Antibody mutations at the FtsQ POTRA domain

The target is the POTRA domain of cell division protein FtsQ from Caulobacter vibrioides: FRLKTVHIRGASATAQADILKASGLYLDQPTLGMDLADVRDRVQGVGWVKDAKVVRMLPDTVLIAVEER

The starting antibody Fv, numbered sequentially along each chain, is: VH: QVQLVESGAEVKKPGSSVKVSCKASGGTSDIYAVSWVRQAPGRGLEWMGRFVSGNDETNYAQNFPGRVTITADKSTSTVYMELRSLTSDDTAVYYCARRTLTSEDVVWGQGTMVTVSS VL: AIRMTQSPSTLSASVGDRVTITCRASQTIDDDLAWYQQKPGKAPKLLIYDADDLASGVPSRFSGSGSGTEFTLTISSLQPDDFATYYCQQDYDVSQLTFGQGTRLEIK

Predicted complex (target, then binder):
């Protein structure tokens, strides 16, 4: 199982690039061993992010939902 | 905004090789995944292969057996495609295209015309 | 590799017409299908991703539908700017991306 797509909710298209970069996620990384708590913590480190939820949708998708401050 | 800028047009002899570059600049210049796609005059789009920067994996279309090599220089955000053993059937425009982890984030280069003639 | 077959190969239509282009995959590709528009001398432009999601800046007269093996691109009211060639592309197997052969849309 390899990461193919990240869906980002709660952020504008231009803000999504910051979320994606902060997440540390990369194309084709293994999804079964993925540390979702680490991904969430990285995304919550973005200054304008109040809260984040990260859901793994096997085999190949991650959803990141953010709430802005 | 990110832009992909390809190297200039090439005229090549049959039997030679061509190496086309694709440089990402502006916006986020990270490579993510870059595909090479060619289009012969009046013909459709033909995927040749891709490079994925996260794991440095390459994948090649099966209709170019052993003729294509895709490499990258992450320090310059540049991806290269080399096509060997050229014939006149390889005359085409060669595009690079980058996608990120989000499905709609796709950017194309301007295309590089490669002409193979004796 | 997953084969993508478009129909028709060429389509002639008038401004204002509703136009439908079909793409069939040789196996299920779920909703992992994109539609591109290409005009002469230009790089392809993404219209639709994930079968039915409209790309940013694309007019709402464009829509996509389908899942599995059968997909359609619809232009609800054809405009002069829509004269182009259209390609479907699967990204279900990202190690072997494939395009349909293209549909050339001509204005009568």
């Amino acid at each position: 199982f390899r990461l193919k797509t990240v869906h980002i909710r709660g952020a504008s298209a231009t803000a999504q690039a910051d979320i994606l970069k902060a997440s540390g996620l990369y194309l084709d990384q293994p999804t079964l061993g993925m540390d979702l708590a680490d991904v969430r913590d990285r995304v919550q480190g973005v200054g304008w992010v109040k809260d984040a939820k990260v859901v793994r949708m096997l085999p190949d998708t991650v959803l990141i939902a953010v709430e802005e401050r | 905004q990110v832009q992909l800028v390809e190297s200039g047009a090439e005229v090549k002899k049959p039997g030679s090789s061509v190496k086309v570059s694709c440089k990402a600049s502006g916006g986020t210049s990270d490579i993510y995944a870059v595909s090479w796609v060619r289009q012969a005059p009046g013909r459709g789009l033909e995927w040749m292969g891709r490079f994925v920067s996260g794991n440095d994996e390459t994948n090649y279309a099966q209709n170019f057996p052993g003729r294509v090599t895709i490499t990258a220089d992450k320090s310059t955000s540049t991806v290269y495609m080399e096509l060997r053993s050229l014939t006149s059937d390889d005359t085409a425009v060669y595009y690079c295209a980058r996608r990120t982890l989000t499905s709609e984030d796709v950017v194309w280069g301007q295309g590089t015309m490669v002409t193979v003639s004796s | 590799a997953i084969r993508m077959t478009q129909s028709p190969s060429t389509l002639s239509a008038s401004v204002g017409d509703r136009v439908t282009i079909t793409c069939r995959a040789s196996q299920t590709i779920d909703d992992d299908l994109a539609w591109y528009q290409q005009k002469p001398g230009k790089a392809p432009k993404l219209l639709i991703y994930d079968a039915d999601d409209l790309a940013s800046g694309v007019p709402s007269r464009f829509s996509g539908s389908g899942s599995g093996t059968e997909f359609t691109l619809t232009i609800s009211s054809l405009q002069p700017d829509d004269f182009a060639t259209y390609y479907c592309q699967q990204d279900y197997d990202v190690s072997q991306l494939t395009f349909g052969q293209g549909t050339r849309l001509e204005i009568k």

Every structure and binding outcome described here is a computational prediction, not a measurement.

If the heavy-chain Y32L/R99D/L101G/S103F variant were made, would it lose its grip on the target?

Result: Yes, its predicted grip loosens drastically. In the starting design, heavy-chain Leu101 in CDR-H3 nestles among target Leu3, Val6, Leu20, Leu25, Tyr26 and Leu27, and forms a backbone-to-backbone hydrogen bond with Val6. Heavy-chain Tyr32 rests on target Leu20, Arg99 hydrogen-bonds to the backbone of target Lys4, and Ser103 grazes target Thr5. The variant cannot be placed reliably on the target. Glycine leaves nothing to fill the hydrophobic site, a plausible cause, but the mutations cannot be judged separately. The starting design remains the parent sequence.

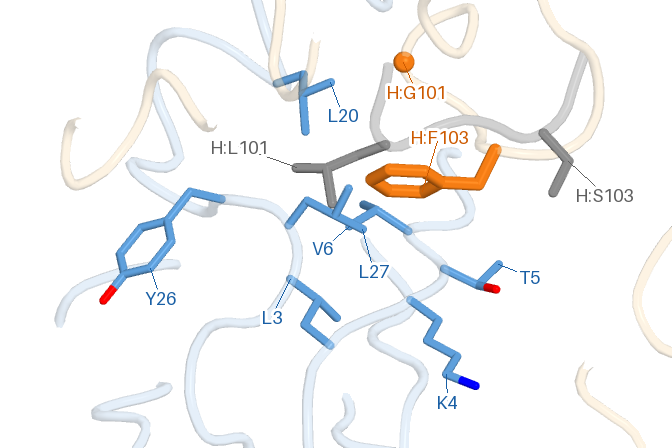
Heavy-chain L101G/S103F near target Thr5, Val6, Leu20 and Leu27, with old side chains gray, new ones orange and target residues blue. Here and below, any dashes link polar atoms that lie close in one sampled model; a bond that most other predictions lack is treated as absent in the text.

Is the heavy-chain N55P variant a stronger binder?

Result: Yes, it is predicted to be stronger. Asn55 in CDR-H2 only brushes target Arg2, Tyr26, Leu27 and Asp28, whereas proline sits against Tyr26. Proline pairs well with aromatic rings and restricts the backbone, and either property may help. Heavy-chain Thr102 also gains contact with target Leu20, and light-chain Asp91 a backbone hydrogen bond with target Arg2. N55P enters the parent sequence.

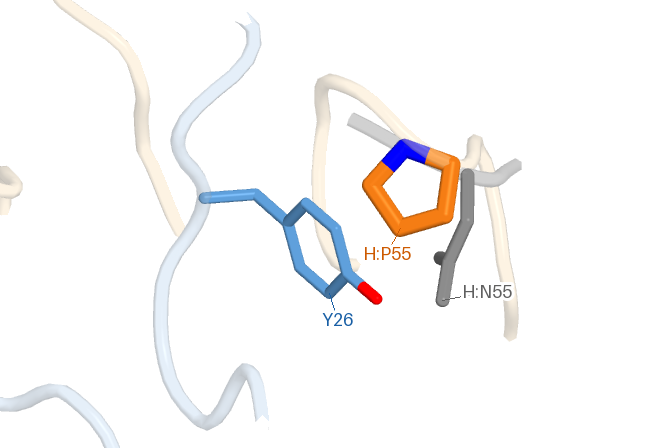
Heavy-chain N55P beside target Tyr26, with the old binder laid onto the new pose.

True or false: with light-chain V94T, the antibody no longer binds as well as the parent sequence.

Result: False; it is expected to bind about as well. Valine and threonine have nearly the same branched shape, and at this CDR-L3 position both lie against target Arg2 and Asp28. The added hydroxyl appears to be tolerated beside these charged neighbors. The parent sequence is unchanged.

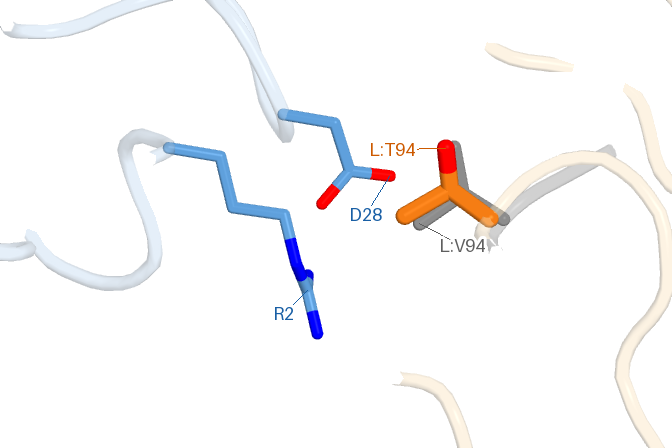
Light-chain V94T beside target Arg2 and Asp28.

What does heavy-chain D30N/R50S do to the interaction with the target?

Result: It greatly loosens the modelled interaction. Arg50 in CDR-H2 forms a salt bridge with target Asp28, while Asp30 in CDR-H1 just reaches target Leu20. Neither replacement keeps a consistent contact. Short, neutral serine cannot stand in for arginine, so the lost bridge is a likely cause, though D30N may contribute. Neither mutation is kept.

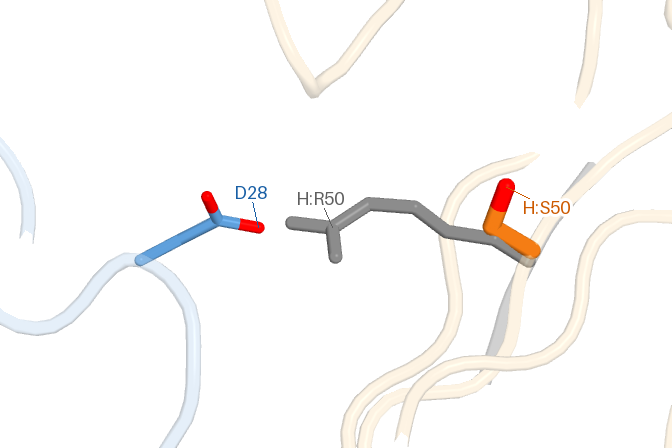
Heavy-chain R50S and target Asp28.

What consequence does heavy-chain R99S/E104Q have for binding?

Result: Predicted binding becomes weaker. Arg99 in CDR-H3 hydrogen-bonds to the backbone of target Lys4 and leans on target Leu27; serine loses the bond and only skims Leu27. Gln104 preserves the hydrogen bond from Glu104 to target Thr5. Elsewhere, heavy-chain Leu101 gains contact with target Lys4, while Thr102 leaves target Leu20. The contacts point toward the loss of arginine's reach, but the missing charge at 104 could also matter. The parent sequence stands.

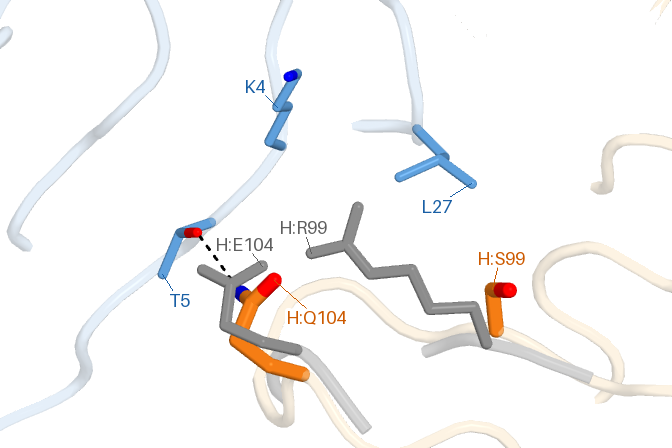
Heavy-chain R99S/E104Q with target Lys4, Thr5 and Leu27.

Can heavy-chain E57R be made without worrying about losing binding?

Result: Yes, binding is predicted to hold steady. Glu57 in CDR-H2 forms a salt bridge with target Arg2 in the starting design, but has no stable partner in the current parent sequence. Arginine makes only a glancing contact with target Tyr26. The position now seems peripheral enough to accept either charge. The mutation is not adopted here.

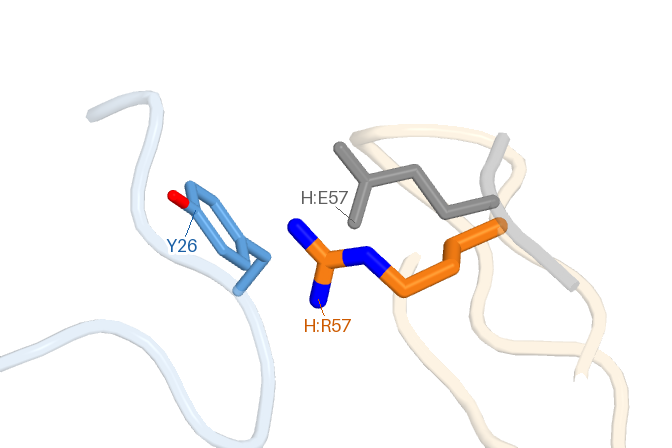
Heavy-chain E57R near target Tyr26.

Would the heavy-chain R50Y/T100W variant lose its grip on the target?

Result: Yes, its computed grip is far looser. Tyrosine lacks the charge that lets Arg50 pair with target Asp28. Thr100, which lightly touches target Leu27, becomes a much bulkier residue immediately beside heavy-chain Leu101. No dependable bound arrangement emerges, so the lost salt bridge and possible crowding of CDR-H3 both remain candidate explanations. Both mutations are discarded.

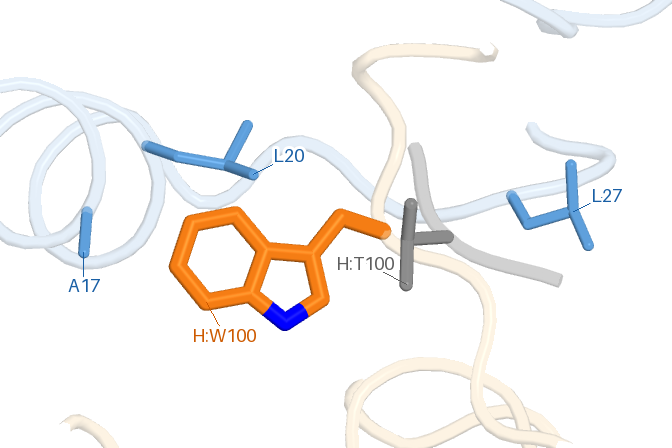
Heavy-chain T100W with target Ala17, Leu20 and Leu27.

Is the heavy-chain V52F/L101S variant a stronger binder?

Result: No, it is predicted to be much weaker. Val52 in CDR-H2 sits at the edge of target Leu27, and Leu101 fills the hydrophobic site next to it. The variant finds no convincing position on the target. Small, polar serine probably fails to replace leucine's nonpolar surface, much as glycine would, although the larger Phe52 might also interfere. The parent sequence is retained.

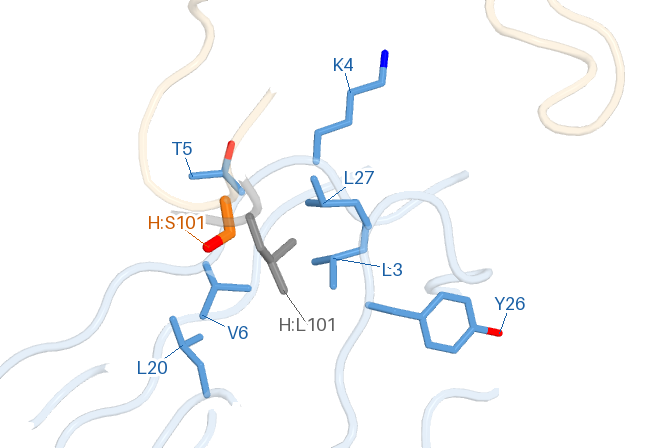
Heavy-chain L101S among target Leu3, Val6, Leu20, Tyr26 and Leu27.

True or false: with heavy-chain I31V and light-chain D91S, the antibody binds less well than the parent sequence.

Result: False; modelled binding is about the same. Ile31 in CDR-H1 contacts target Tyr26, and the smaller valine contacts both Tyr26 and Leu20. In CDR-L3, Ser91 replaces the salt bridge from Asp91 to target Arg2 with a hydrogen bond and keeps the backbone bond. Heavy-chain Leu101 adds contact with target Thr5. These changes may each be minor or may offset one another. The pair is not carried forward.

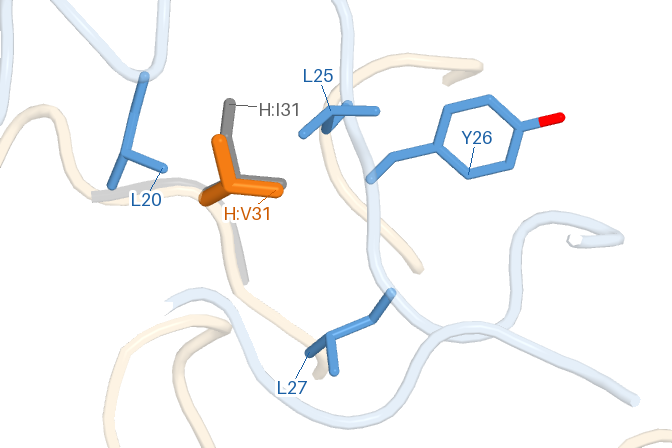
Heavy-chain I31V near target Leu20, Leu25, Tyr26 and Leu27.

What does heavy-chain S29T/I31V/E57R, together with light-chain V94T, do to the interaction?

Result: It tightens the predicted interaction. Ser29 grazes target Ala17, and threonine extends that light contact to Leu20, in the same helix. Val31 shifts from target Tyr26 to Leu20. Arg57 brushes target Tyr26, and light-chain Thr94 stays against target Arg2 and Asp28. Heavy-chain Val52 and Leu101 gain packing with target Leu27 and Thr5, respectively.

Only S29T is new, and the others have appeared in variants with little predicted effect. It is never tested alone, however, so the gain may depend on the combination, perhaps through a closer fit of CDR-H1 to the helix. All four mutations join the parent sequence.

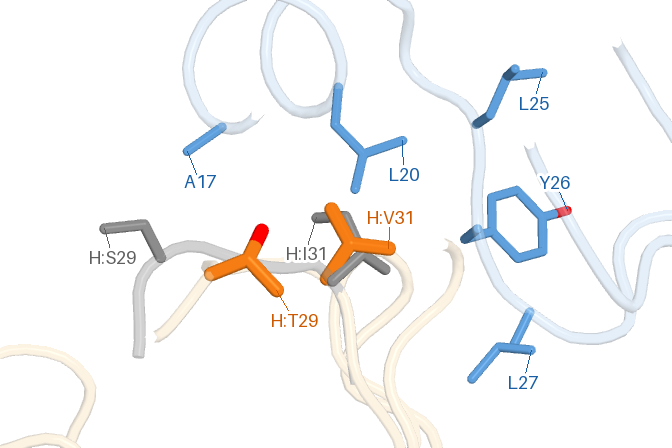
Heavy-chain S29T/I31V with target Ala17, Leu20 and Tyr26.

How does light-chain D91T affect binding?

Result: Computed binding is essentially unchanged. Threonine keeps the backbone hydrogen bond with target Arg2 but gives up the salt bridge. Light-chain Asp32 also loses its bridge to Arg2, while light-chain Thr94 gains a hydrogen bond to target Asp28. Together with the serine variant, this suggests that the charge at 91 is dispensable, with the backbone bond common to all three residues. Asp91 stays in the parent sequence.

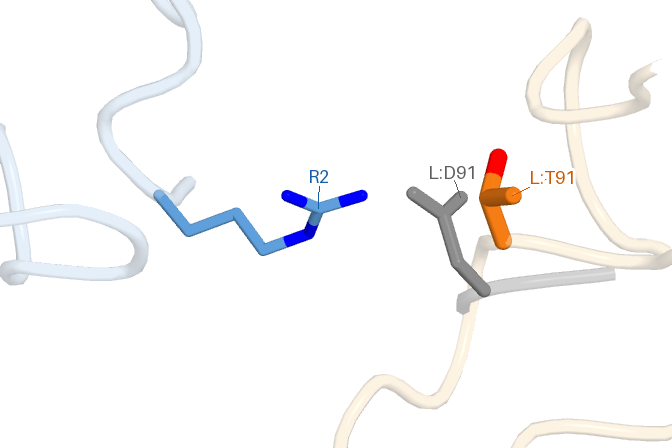
Light-chain D91T beside target Arg2.

Can heavy-chain V31S/L101I/T102I/E104D be made without sacrificing binding?

Result: Yes, binding is expected to stay level. Ser31 retains contact with target Leu20 and adds a hydrogen bond to the backbone of target Leu25. Ile101 loses target Thr5 and Leu25 but keeps the rest of leucine's contacts, including the backbone bond with Val6. Ile102 trades threonine's packing against target Leu20 for faint contacts with Val6, Ile8, Gln16 and Leu20. Asp104, like glutamate, hydrogen-bonds to target Thr5.

Isoleucine matches leucine in size and hydrophobicity, which probably explains why this variant holds up when those with glycine or serine at 101 do not. The parent sequence remains as it is.

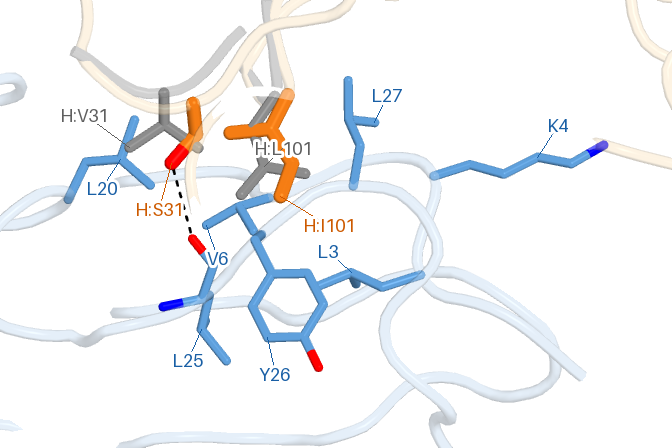
Heavy-chain V31S/L101I with target Val6, Leu20, Leu25, Tyr26 and Leu27.

If the light-chain Y92F variant were made, would its grip loosen?

Result: No, its predicted grip stays about the same. Both aromatic rings make only marginal contact with target Arg2, so the tyrosine hydroxyl seems to contribute little at this CDR-L3 position. Tyr92 is retained.

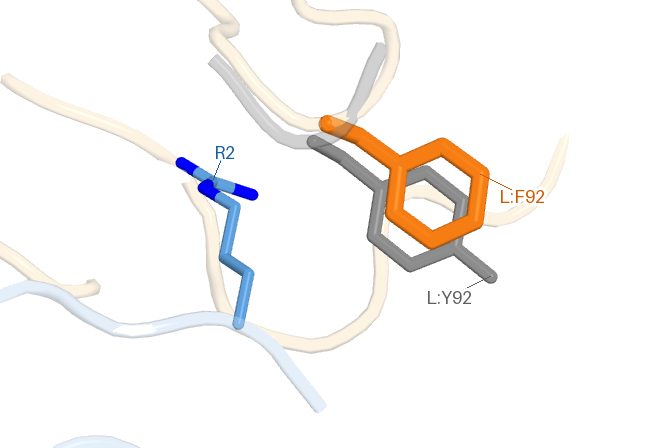
Light-chain Y92F near target Arg2.

Does heavy-chain R50S give a stronger binder?

Result: No, the modelled binder is weaker. The salt bridge to target Asp28 disappears, and serine finds no lasting partner. Heavy-chain Arg99 also loses a hydrogen bond to target Thr5, and Thr102 its contact with target Leu20. This variant isolates the value of Arg50, and the more distant losses suggest that its bridge helps seat CDR-H3. The larger predicted drop with D30N/R50S comes from a different parent sequence, so the difference cannot simply be assigned to D30N. Arg50 stays.

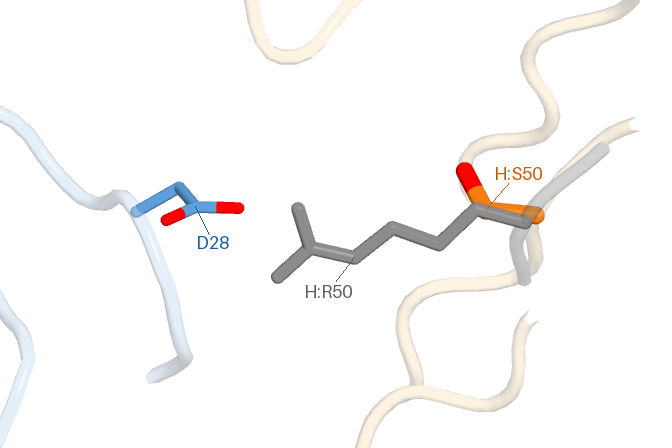
Heavy-chain R50S and target Asp28.

True or false: with heavy-chain T100E and light-chain L97F, the antibody no longer binds as well as the parent sequence.

Result: False; it is predicted to bind better. Glu100 gives up threonine's slight contact with target Leu27, and neither it nor light-chain residue 97, before or after mutation, engages the target consistently. Heavy-chain Thr29 settles more firmly against target Ala17 and Leu20, while Glu104 loses its hydrogen bond to target Thr5. Direct contacts do not explain the gain; an indirect effect on loop positioning is possible. Both mutations enter the parent sequence.

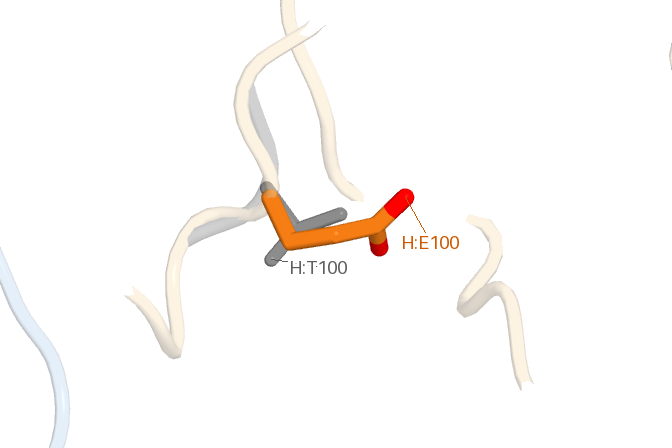
Heavy-chain T100E, with no target residue close enough to be drawn.

What does heavy-chain V31K do to the interaction with the target?

Result: It tightens the computed interaction. In this parent sequence, Val31 lies against target Leu20 and Tyr26. Lysine gives up Tyr26, keeps Leu20 and hydrogen-bonds to the backbone of target Leu25. Neighboring heavy-chain Asp30 gains contact with target Lys21. Lysine may suit the site because it combines a long nonpolar stem with a hydrogen-bond donor at its tip. The Ser31 variant also bonds to Leu25 without an overall gain, although it carries other mutations, so that bond may not be the whole explanation. V31K is carried forward.

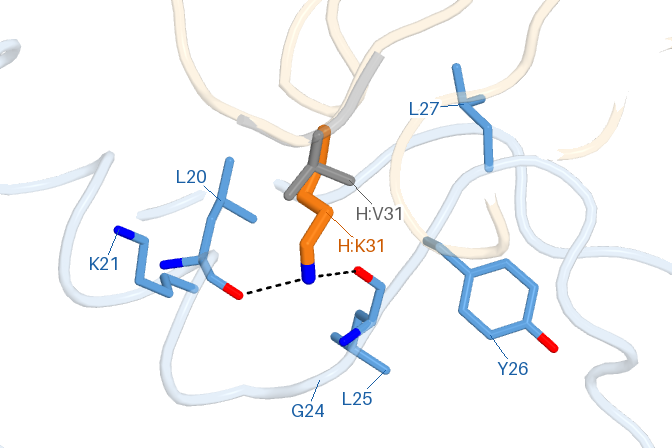
Heavy-chain V31K with target Leu20, Lys21, Leu25 and Tyr26.

What consequence does heavy-chain T28F have for binding?

Result: Nothing notable; predicted binding holds. Thr28 in CDR-H1 only skims target Ala17, and phenylalanine makes no persistent contact. Heavy-chain Asp30 loses its contact with target Lys21. A large hydrophobic ring apparently adds little where it has no surface to rest on. The parent sequence keeps Thr28.

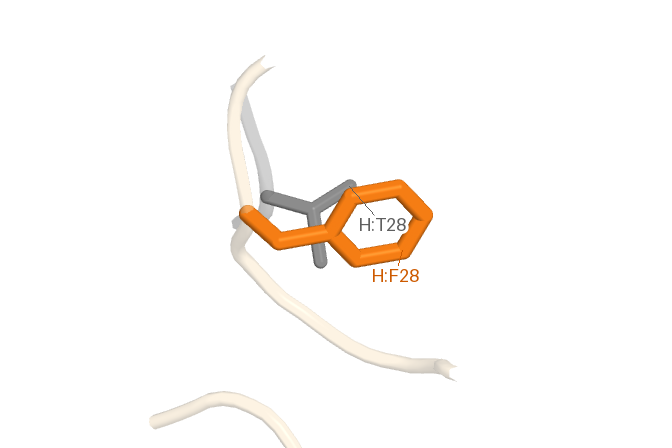
Heavy-chain T28F, with no target residue close enough to be drawn.

The best design overall carries heavy-chain S29T/I31K/N55P/E57R/T100E and light-chain V94T/L97F. It has a confidently modelled interface and is predicted to bind far better than the starting design.

Its sequence is: VH: QVQLVESGAEVKKPGSSVKVSCKASGGTTDKYAVSWVRQAPGRGLEWMGRFVSGPDRTNYAQNFPGRVTITADKSTSTVYMELRSLTSDDTAVYYCARRELTSEDVVWGQGTMVTVSS VL: AIRMTQSPSTLSASVGDRVTITCRASQTIDDDLAWYQQKPGKAPKLLIYDADDLASGVPSRFSGSGSGTEFTLTISSLQPDDFATYYCQQDYDTSQFTFGQGTRLEIK

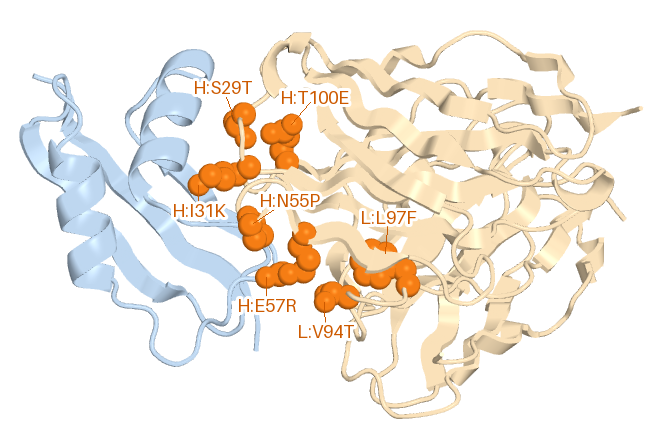
The final complex, with the target pale blue, the antibody pale orange and side chains that differ from the start shown as orange spheres.

For this target, the predictions favor leucine or a similar aliphatic residue at heavy-chain 101, lodged among target Leu3, Val6, Leu20, Tyr26 and Leu27 with its backbone bonded to Val6. They favor arginine at heavy-chain 50 to pair with target Asp28 and, less certainly, at 99 to reach the backbone of target Lys4. Around this core, they favor heavy-chain Pro55 against target Tyr26 and Lys31 spanning target Leu20 and the Leu25 backbone. Heavy-chain Thr29 on the target helix, Glu100 and light-chain Phe97 are supported only in combinations.

Light-chain Asp32, Asp50 and Asp91 complement target Arg2 and Lys4 in the final model, although position 91 also accepts small, neutral polar residues. Heavy-chain 28 and 57 and light-chain 92 and 94 tolerate the substitutions tried. The predictions argue most directly against removing heavy-chain Arg50. On evidence from combined mutations, they also discourage glycine or serine at heavy-chain 101, loss of Arg99, and bulky aromatics at 52 or 100.